Designing a minibinder against a DUF1934 protein

The target is a DUF1934 domain-containing protein from Fructilactobacillus lindneri. Its binding site lies mostly on beta strands, with a few adjoining loops, and mixes aliphatic and aromatic side chains with polar and charged ones.

Target sequence: MALKLNHKITGLRRQEMDKKKRGQKISVVIDTQITQEQQSEKHHFAETGQLINIKENWYIRFVEHSETGEVPVTFRVDDSHEVRLTRKAESQLNLLFKQDEKTDNYYVTPYGTMNITVFASKVDAMIDVKNTSGQIEVSYQIITDGETVGNYQIKLHFNA

The starting binder is a helical miniprotein of 71 residues: NRLRRIFEKIVRRLGVDKGLITEEEADEMMEYVDEELKKLSDEEKEEFMEKAKRKAGAIILKRELRVSGIA

The predicted pose of the binder on its target:
Amino acid sequence: MALKLNHKITGLRRQEMDKKKRGQKISVVIDTQITQEQQSEKHHFAETGQLINIKENWYIRFVEHSETGEVPVTFRVDDSHEVRLTRKAESQLNLLFKQDEKTDNYYVTPYGTMNITVFASKVDAMIDVKNTSGQIEVSYQIITDGETVGNYQIKLHFNA
Amino acid sequence: NRLRRIFEKIVRRLGVDKGLITEEEADEMMEYVDEELKKLSDEEKEEFMEKAKRKAGAIILKRELRVSGIA
């Protein structure tokens, strides 16, 4: 009786710990729009990934599949609804989006690290924990050396 | 020369390997770079290298963002 009860309680705790460490499985749909030098492109991605909570931060992780390989991508949403994007290809991109603010970020390439400035005109994030669903929308501009590189929009939706 | 070697890596890996320019165009660019580098002092070469790294980084970033759109 006591041994079976202890085993059941221990098993439940391990399942909960495993979900926290690995996160909850989600389907992620991402739509992007890129405008560079007055030319626009759109992309659509559908991936599986994980929703992970660590303290006040929520992480949406997936792997972007492209002709050049698999690229880990992470979106972090904090309790101030600021969004951080990390994309780890051969180059490493780490962008912080703050509504109506410029941020200084870095871009790491095999040839060196450069500072890039991001101005986000829209940063919207909503996570429905109960239903394991949500969305992120960011509209931003990237600036280097005082010149606009381009204007970008990301719309991400996820669900269980 | 270290600066020249860095420039050539940029031109060939970012341009030729990515299909943005031909090998012949890369060779012509390197000849121009060689002539311009001869005109610079050591201090001017360092400033030129920093500017060139930022420009190359912007080109790589533009291409990555256009292909992926995620970031």
């Amino acid at each position: 009786m006591a041994l079976k009860l202890n085993h059941k309680i221990t098993g439940l705790r391990r399942q909960e710990m495993d979900k926290k460490k690995r996160g909850q499985k989600i389907s992620v749909v991402i739509d992007t729009q890129i405008t560079q030098e007055q030319q626009s492109e759109k992309h659509h991605f559908a991936e599986t990934g994980q929703l992970i909570n660590i303290k006040e931060n929520w992480y949406i992780r997936f792997v972007e599949h492209s002709e050049t390989g698999e690229v880990p991508v992470t979106f972090r949403v904090d309790d101030s609804h600021e969004v951080r994007l990390t994309r780890k290809a051969e180059s490493q991109l780490n962008l912080l989006f703050k509504q109506d603010e410029k941020t200084d970020n870095y871009y790491v390439t095999p040839y060196g690290t450069m500072n890039i400035t991001v101005f986000a005109s829209k940063v919207d994030a909503m996570i429905d924990v109960k239903n394991t669903s949500g969305q992120i929308e960011v509209s931003y501009q990237i600036i280097t050396d005082g010149e606009t590189v381009g204007n970008y929009q990301i719309k991400l939706h996820f669900n269980a | 020369n270290r600066l020249r070697r860095i420039f050539e890596k940029i031109v060939r890996r970012l341009g030729v390997d990515k299909g943005l320019i031909t090998e012949e165009e890369a060779d012509e660019m390197m000849e121009y770079v060689d002539e311009e580098l001869k005109k610079l002092s050591d201090e001017e070469k360092e400033e030129f290298m920093e500017k060139a790294k930022r420009k190359a980084g912007a080109i790589i970033l533009k291409r990555e963002l256009r292909v992926s759109g995620i970031a």

All structures here are computed, and every verdict on binding is a prediction drawn from a modeled interface, not a measurement. Each step makes one swap in the current lead, the best design so far, and is compared with it.

1. In helix 3, binder Arg54 lies against target Asp145 and forms a salt bridge with it. Is the predicted effect of R54L on affinity enhancing, neutral or detrimental? Neutral, so the starting design remains the current lead. Leucine gives up the charge pair and only grazes target Met114, while binder Lys62 stops packing against target Gln36. The bridge probably adds little, as is common for charge pairs that compete with water.

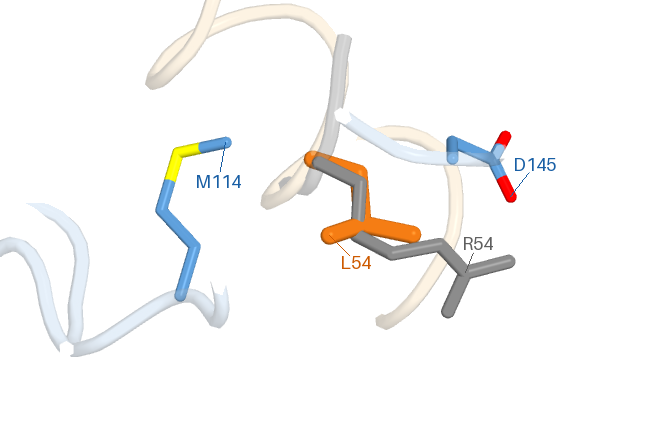
Close-up of R54L with target Met114 and Asp145, showing the old side chain in gray, the new one in orange and target residues in blue. Here and below, any dashes link polar atoms that lie close in one sampled model; the text goes by what most predictions agree on, which may be fewer bonds.

2. Binder Ile70, in the C-terminal loop, nestles among target Ile30, Phe45, Phe62, Val73 and Phe75. If the binder carried I70N, would its predicted binding get stronger? No, it would weaken instead. The variant cannot be placed on the target with confidence, so its contacts are unknown. A likely reason is that asparagine's polar amide suits this oily pocket poorly.

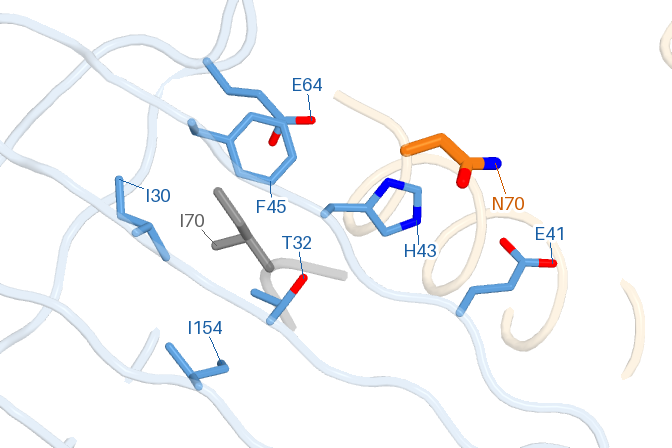
I70N, overlaid on the earlier design's pose, with target residues including Ile30, Phe45 and Ile154.

3. Binder Lys53 sits in helix 3 and makes no consistent contact with the target. Does K53I weaken or strengthen predicted binding? It strengthens it greatly, and the variant becomes the current lead. Ile53 makes no consistent contact either. Elsewhere, binder Leu14 gains packing against target Thr109, and the backbone of binder Gly69 hydrogen-bonds to target Thr32. Binder Ser68 loses its bond to target Arg87, and binder Ile70 leaves target Ile30 and Val73. These shifts do not explain so large a gain, though the swap may act through the binder's own fold.

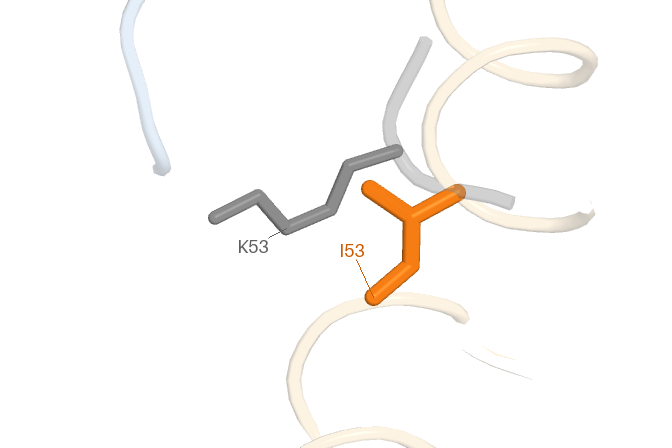
Close-up of K53I, with no target residue near enough to be drawn.

4. Binder Lys18, in helix 1, rests against target Glu90 and forms a salt bridge with it. Is the K18V variant predicted to be a stronger binder? No, it should bind about as well, and the swap is not kept. The short, uncharged valine just brushes target Thr68 and Glu90. As in step 1, a salt bridge to a target loop appears dispensable.

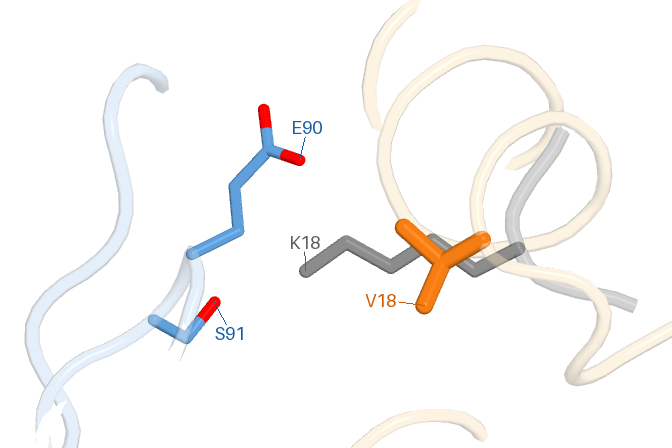
Close-up of K18V with target Glu90 and Ser91.

5. Also in helix 1, binder Lys9 leans on target Tyr111. Would the K9G variant be a stronger or a weaker candidate in the model? Neither; it seems equivalent, and lysine stays. Glycine has no side chain and keeps only a faint contact with the ring, which suggests that packing from this position contributes little.

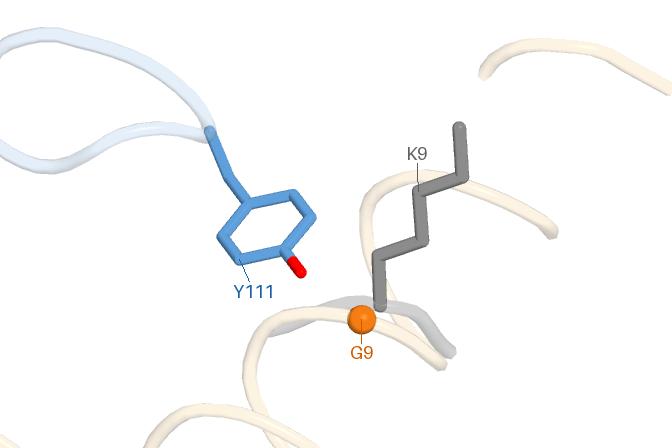
Close-up of K9G with target Tyr111.

6. Binder Leu65, in helix 3, packs against target Tyr152. Rank L65I against the current lead: which is predicted to bind more strongly? The variant appears stronger and takes over as the lead. Ile65 keeps Tyr152 and also reaches target Ile34. Binder Leu61 gains packing against target Leu93, and binder Ser68 gains hydrogen bonds to target Glu64 and Arg87, although the backbone of binder Ile70 loses its bond to Arg87. Leucine and isoleucine are the same size, so the benefit probably comes from shape, with the branch nearer the backbone fitting this hydrophobic patch better.

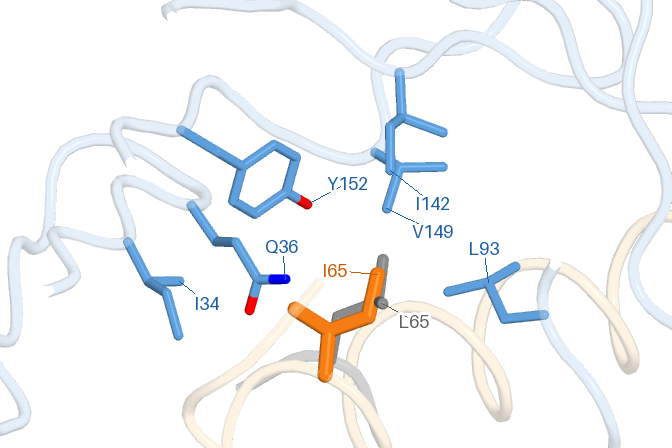
Close-up of L65I with target residues including Ile34, Leu93 and Tyr152.

7. The binder's last residue, Ala71, makes a backbone hydrogen bond to target Tyr140. Would you class the predicted effect of A71L as enhancing, neutral or detrimental? Detrimental, so alanine stays. Leucine keeps the bond and adds packing against target Leu85, Arg87, Leu93 and Leu95. The contacts alone do not account for the loss, but the larger side chain may crowd the space available to the tail.

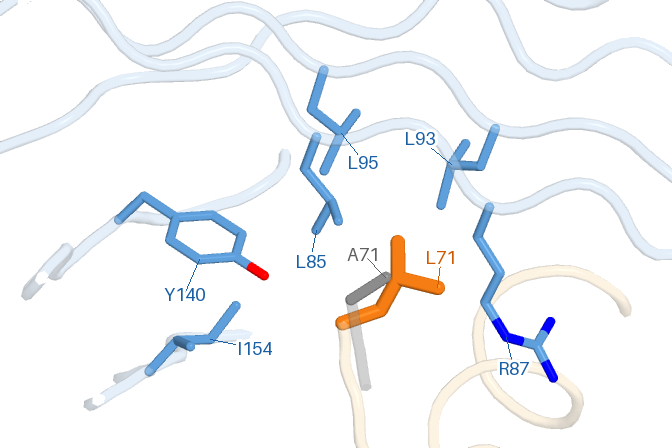
Close-up of A71L with target residues including Leu85, Arg87, Leu93, Leu95 and Tyr140.

8. In helix 3, binder Lys62 packs against target Gln36 and Val149, bonds to Gln36 through its backbone, and forms a salt bridge with target Glu37. With K62F, would predicted binding get stronger? No, it would weaken sharply. Phenylalanine lies against target Ile34, Gln36, Val149, Gly150 and Tyr152, but both polar links are gone. Binder Arg66 and Ile70 pick up contacts, while binder Leu61 slips off target Met114 and binder Glu64 stops packing against target Tyr107. This spot probably suits a flexible chain with a charged tip, and a rigid ring may shift the helix.

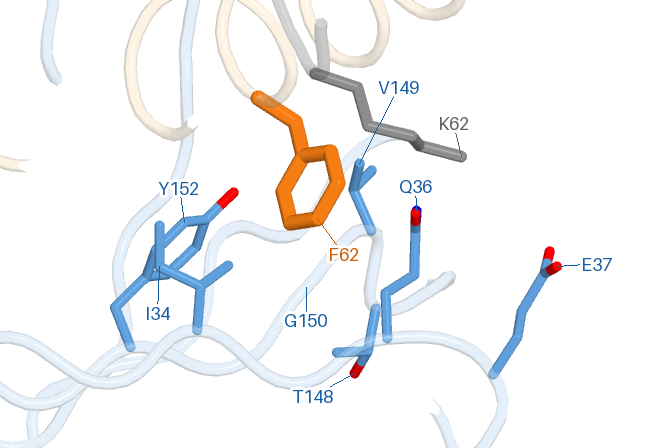
Close-up of K62F with target residues including Ile34, Gln36, Glu37, Val149 and Tyr152.

9. Binder Glu64, in helix 3, forms a salt bridge with target Arg87, and both hydrogen-bonds to and packs against target Tyr107. Is E64I expected to weaken or strengthen binding? The model says it weakens it, so the lead stands. Isoleucine retains only the packing against Tyr107, and binder Ser68 also loses its bonds to target Glu64 and Arg87. The carboxylate seems to supply polar partnerships that a hydrocarbon cannot replace.

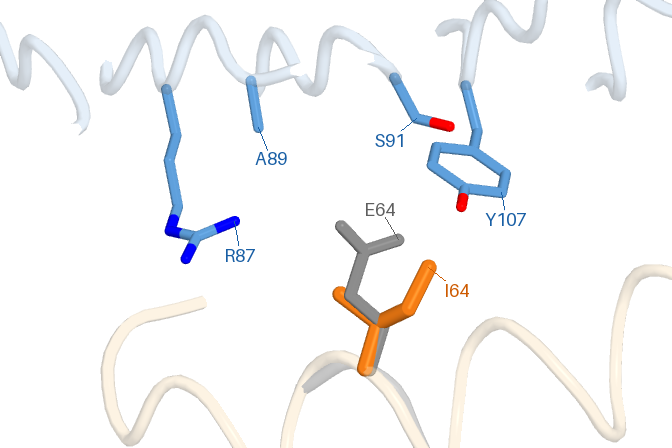
Close-up of E64I with target Arg87, Ala89, Ser91 and Tyr107.

10. Binder Gly69, in the C-terminal loop, makes a backbone hydrogen bond to target Thr32. Is the G69F variant a stronger binder in the model? No, it is predicted to be weaker. The Thr32 bond survives and the ring packs against target Ile30, Phe45, Phe62 and Glu64, but binder Ser68 loses its bonds to target Glu64 and Arg87. The loop may need glycine's small size or backbone freedom to settle into place.

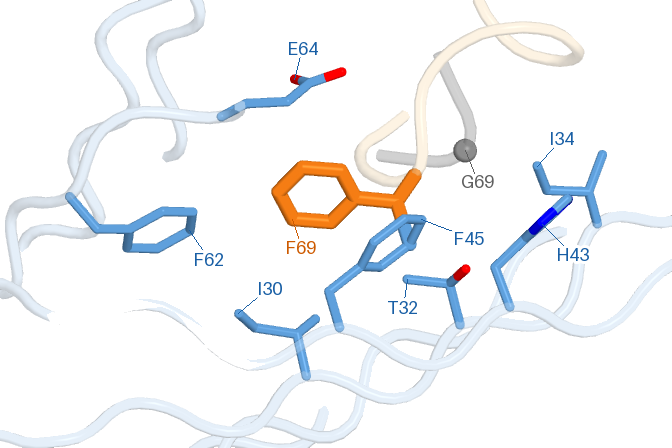
Close-up of G69F with target residues including Ile30, Thr32, Phe45, Phe62 and Glu64.

11. The current lead still has Gly69 and its backbone bond to target Thr32. Would the G69T variant be a stronger or a weaker predicted binder? Weaker, it seems. Threonine packs against target Phe45 and Glu64 and hydrogen-bonds to the latter, but the Thr32 bond disappears. Binder Ile65 loses target Ile34, binder Ser68 loses its bond to target Glu64, and binder Ile70 trades target Phe45 for Val73. A large nonpolar residue and a small polar one both fare worse here, supporting the idea that the loop prefers no side chain at this position.

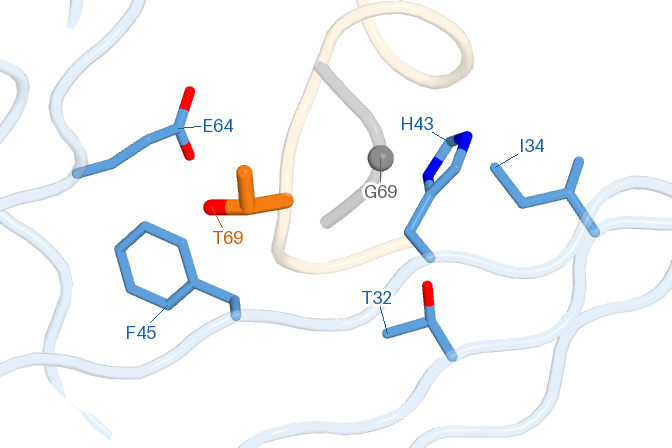
Close-up of G69T with target residues including Thr32, Phe45 and Glu64.

12. In helix 1, binder Leu14 rests on target Thr109 and Tyr111. Which is predicted to bind more strongly, L14M or the current lead? Neither; they look equivalent, and leucine stays. Methionine holds both contacts and extends to target Tyr107, while binder Lys18 gains packing against target Glu90. Either hydrophobic side chain apparently covers this surface adequately.

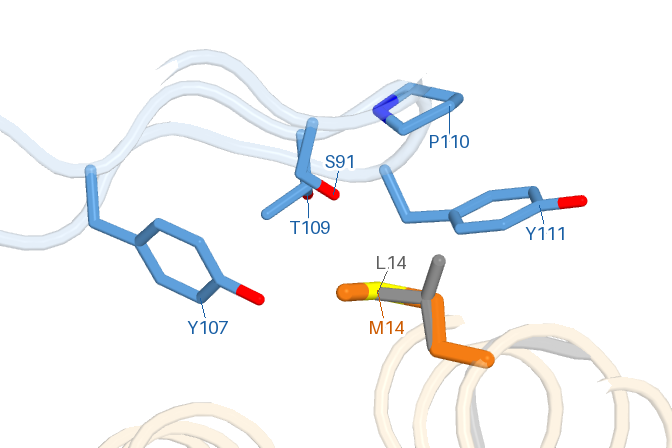
Close-up of L14M with target residues including Tyr107, Thr109 and Tyr111.

13. Binder Arg66, in helix 3, lies against target Glu41 and forms a salt bridge with it. Is R66K predicted to be enhancing, neutral or detrimental for affinity? Neutral, leaving the lead as it is. Lysine preserves the packing and the bridge, although binder Ile65 loses touch with target Ile34. Both residues are long and positively charged, which probably makes them interchangeable here.

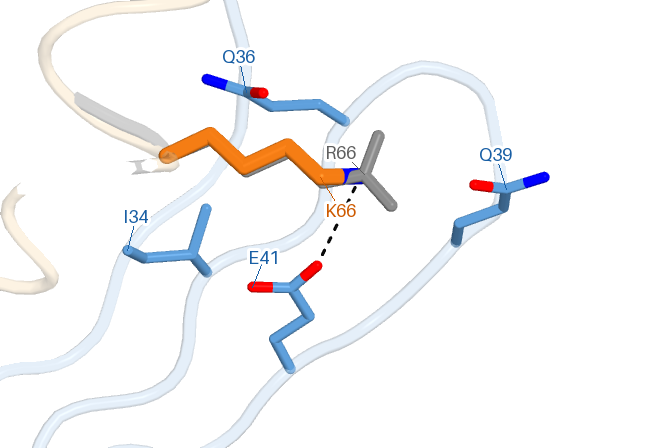
Close-up of R66K with target Ile34, Gln36, Gln39 and Glu41.

14. Binder Leu61, in helix 3, packs among target Leu93, Tyr107, Met114 and Val149. If the binder carried L61G, would its modeled binding get stronger? No, it would weaken severely, and no reliable bound arrangement emerges. Removing the side chain presumably empties a central hydrophobic pocket, and glycine may loosen the helix as well.

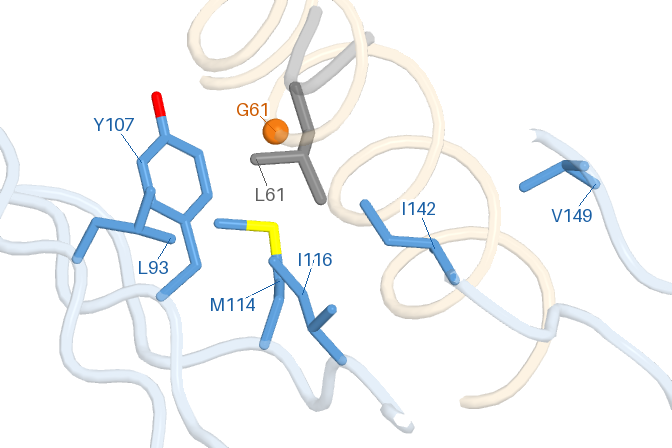
Close-up of L61G with target residues including Leu93, Tyr107, Met114 and Val149.

15. One helical turn earlier, binder Gly57 only skims target Tyr107 and Met114. Does G57L weaken or strengthen computed binding? It strengthens it, and the swap is carried forward. Leu57 packs against Met114, as binder Ala58 now does too. Binder Ile10 gains contact with target Tyr111, while binder Glu64 stops packing against Tyr107. Leucine probably fills a gap over the nonpolar methionine, and it also favors a helix more than glycine does.

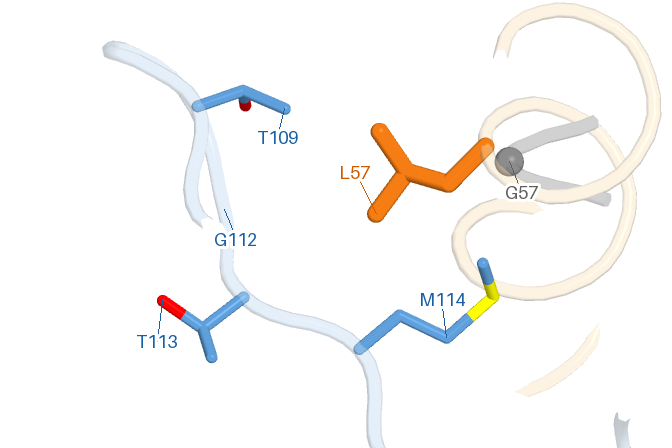
Close-up of G57L with target Thr109, Gly112, Thr113 and Met114.

16. Binder Ile60, in helix 3, makes only glancing contact with target Tyr107. Is the I60H variant expected to be a stronger binder? No, it is predicted to be weaker, and isoleucine stays. Histidine's contact with Tyr107 is just as slight, and binder Leu57 gains packing against target Gly112. The contacts leave the loss unexplained; isoleucine may matter for packing within the binder.

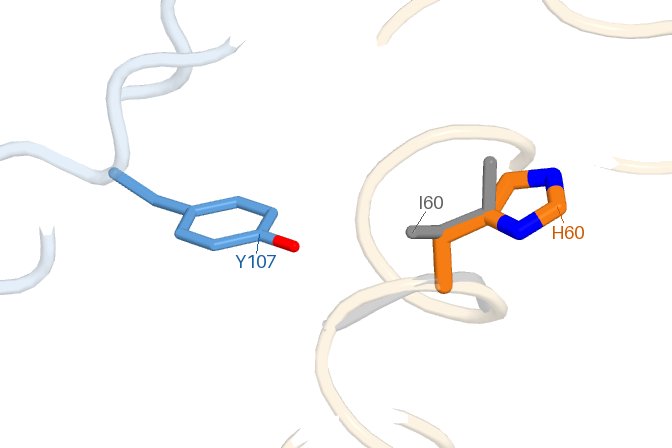
Close-up of I60H with target Tyr107.

17. Back in helix 1, binder Lys9 still leans on target Tyr111. Would the K9R variant be a stronger or a weaker candidate in the model? Neither; it seems equivalent and is not adopted. Arginine packs against the same ring. Since glycine, lysine and arginine all perform alike, the position appears to have little influence.

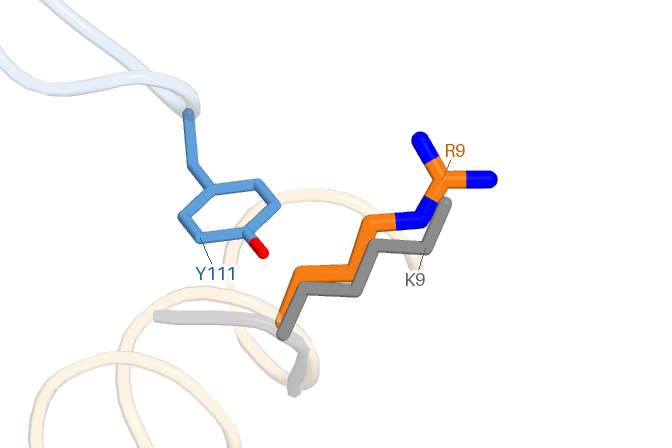
Close-up of K9R with target Tyr111.

18. In the current lead, binder Ile70 of the C-terminal loop packs against target Phe45, Phe62 and Glu64. Rank I70L against that lead: which has the stronger predicted binding? Neither; they look equivalent, so isoleucine stays. Leucine keeps both phenylalanines and reaches target Val73 and Ile154, while binder Ser68 loses its bonds to target Glu64 and Arg87. Together with step 2, this suggests that the pocket needs hydrophobic character more than an exact shape. It also suggests that losing the Ser68 bonds does not by itself explain steps 9 to 11.

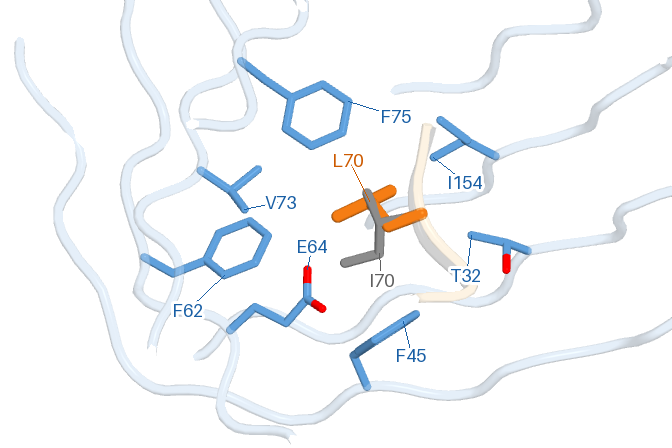
Close-up of I70L with target residues including Phe45, Phe62, Val73 and Ile154.

The best design overall carries K53I, L65I and G57L, and is predicted to bind far better than the starting design, with a confidently modeled interface.

Final sequence: NRLRRIFEKIVRRLGVDKGLITEEEADEMMEYVDEELKKLSDEEKEEFMEKAIRKALAIILKREIRVSGIA

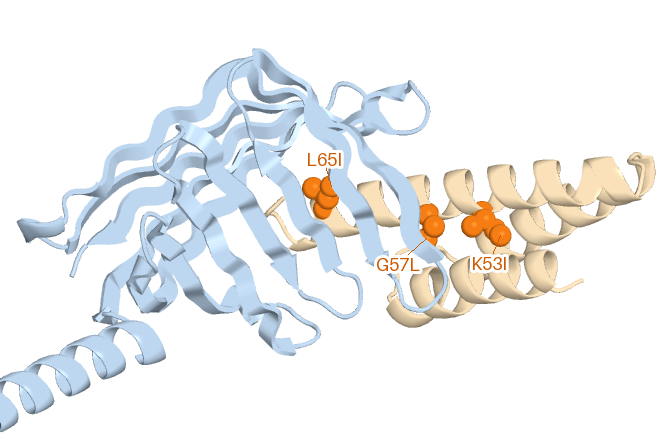
The whole final complex, with the target in pale blue, the binder in pale orange and the side chains that differ from the start as orange spheres.

The predictions favor a binder whose helix 3 and C-terminal loop carry the interface with well-fitted aliphatic side chains. On the binder, that means leucine at 61 against target Leu93, Tyr107 and Met114, leucine at 57 over target Met114, and isoleucine at 65 against target Ile34 and Tyr152. Position 70 takes isoleucine or leucine against target Phe45 and Phe62. Isoleucine is also favored at 53 and 60, for reasons the target contacts do not reveal.

Around this core, the predictions favor binder Lys62 facing target Gln36 and Glu37, and binder Glu64 facing target Arg87 and Tyr107. Either arginine or lysine serves at binder position 66, opposite target Glu41, and either leucine or methionine at 14. Binder positions 9, 18 and 54 tolerate the swaps tried.

The changes to avoid, according to the models, are stripping the side chain from binder position 61, making 70 polar, replacing the charges at 62 or 64 with hydrophobic groups, and enlarging Gly69 or Ala71. In the tail especially, extra contacts are no guarantee of stronger predicted binding.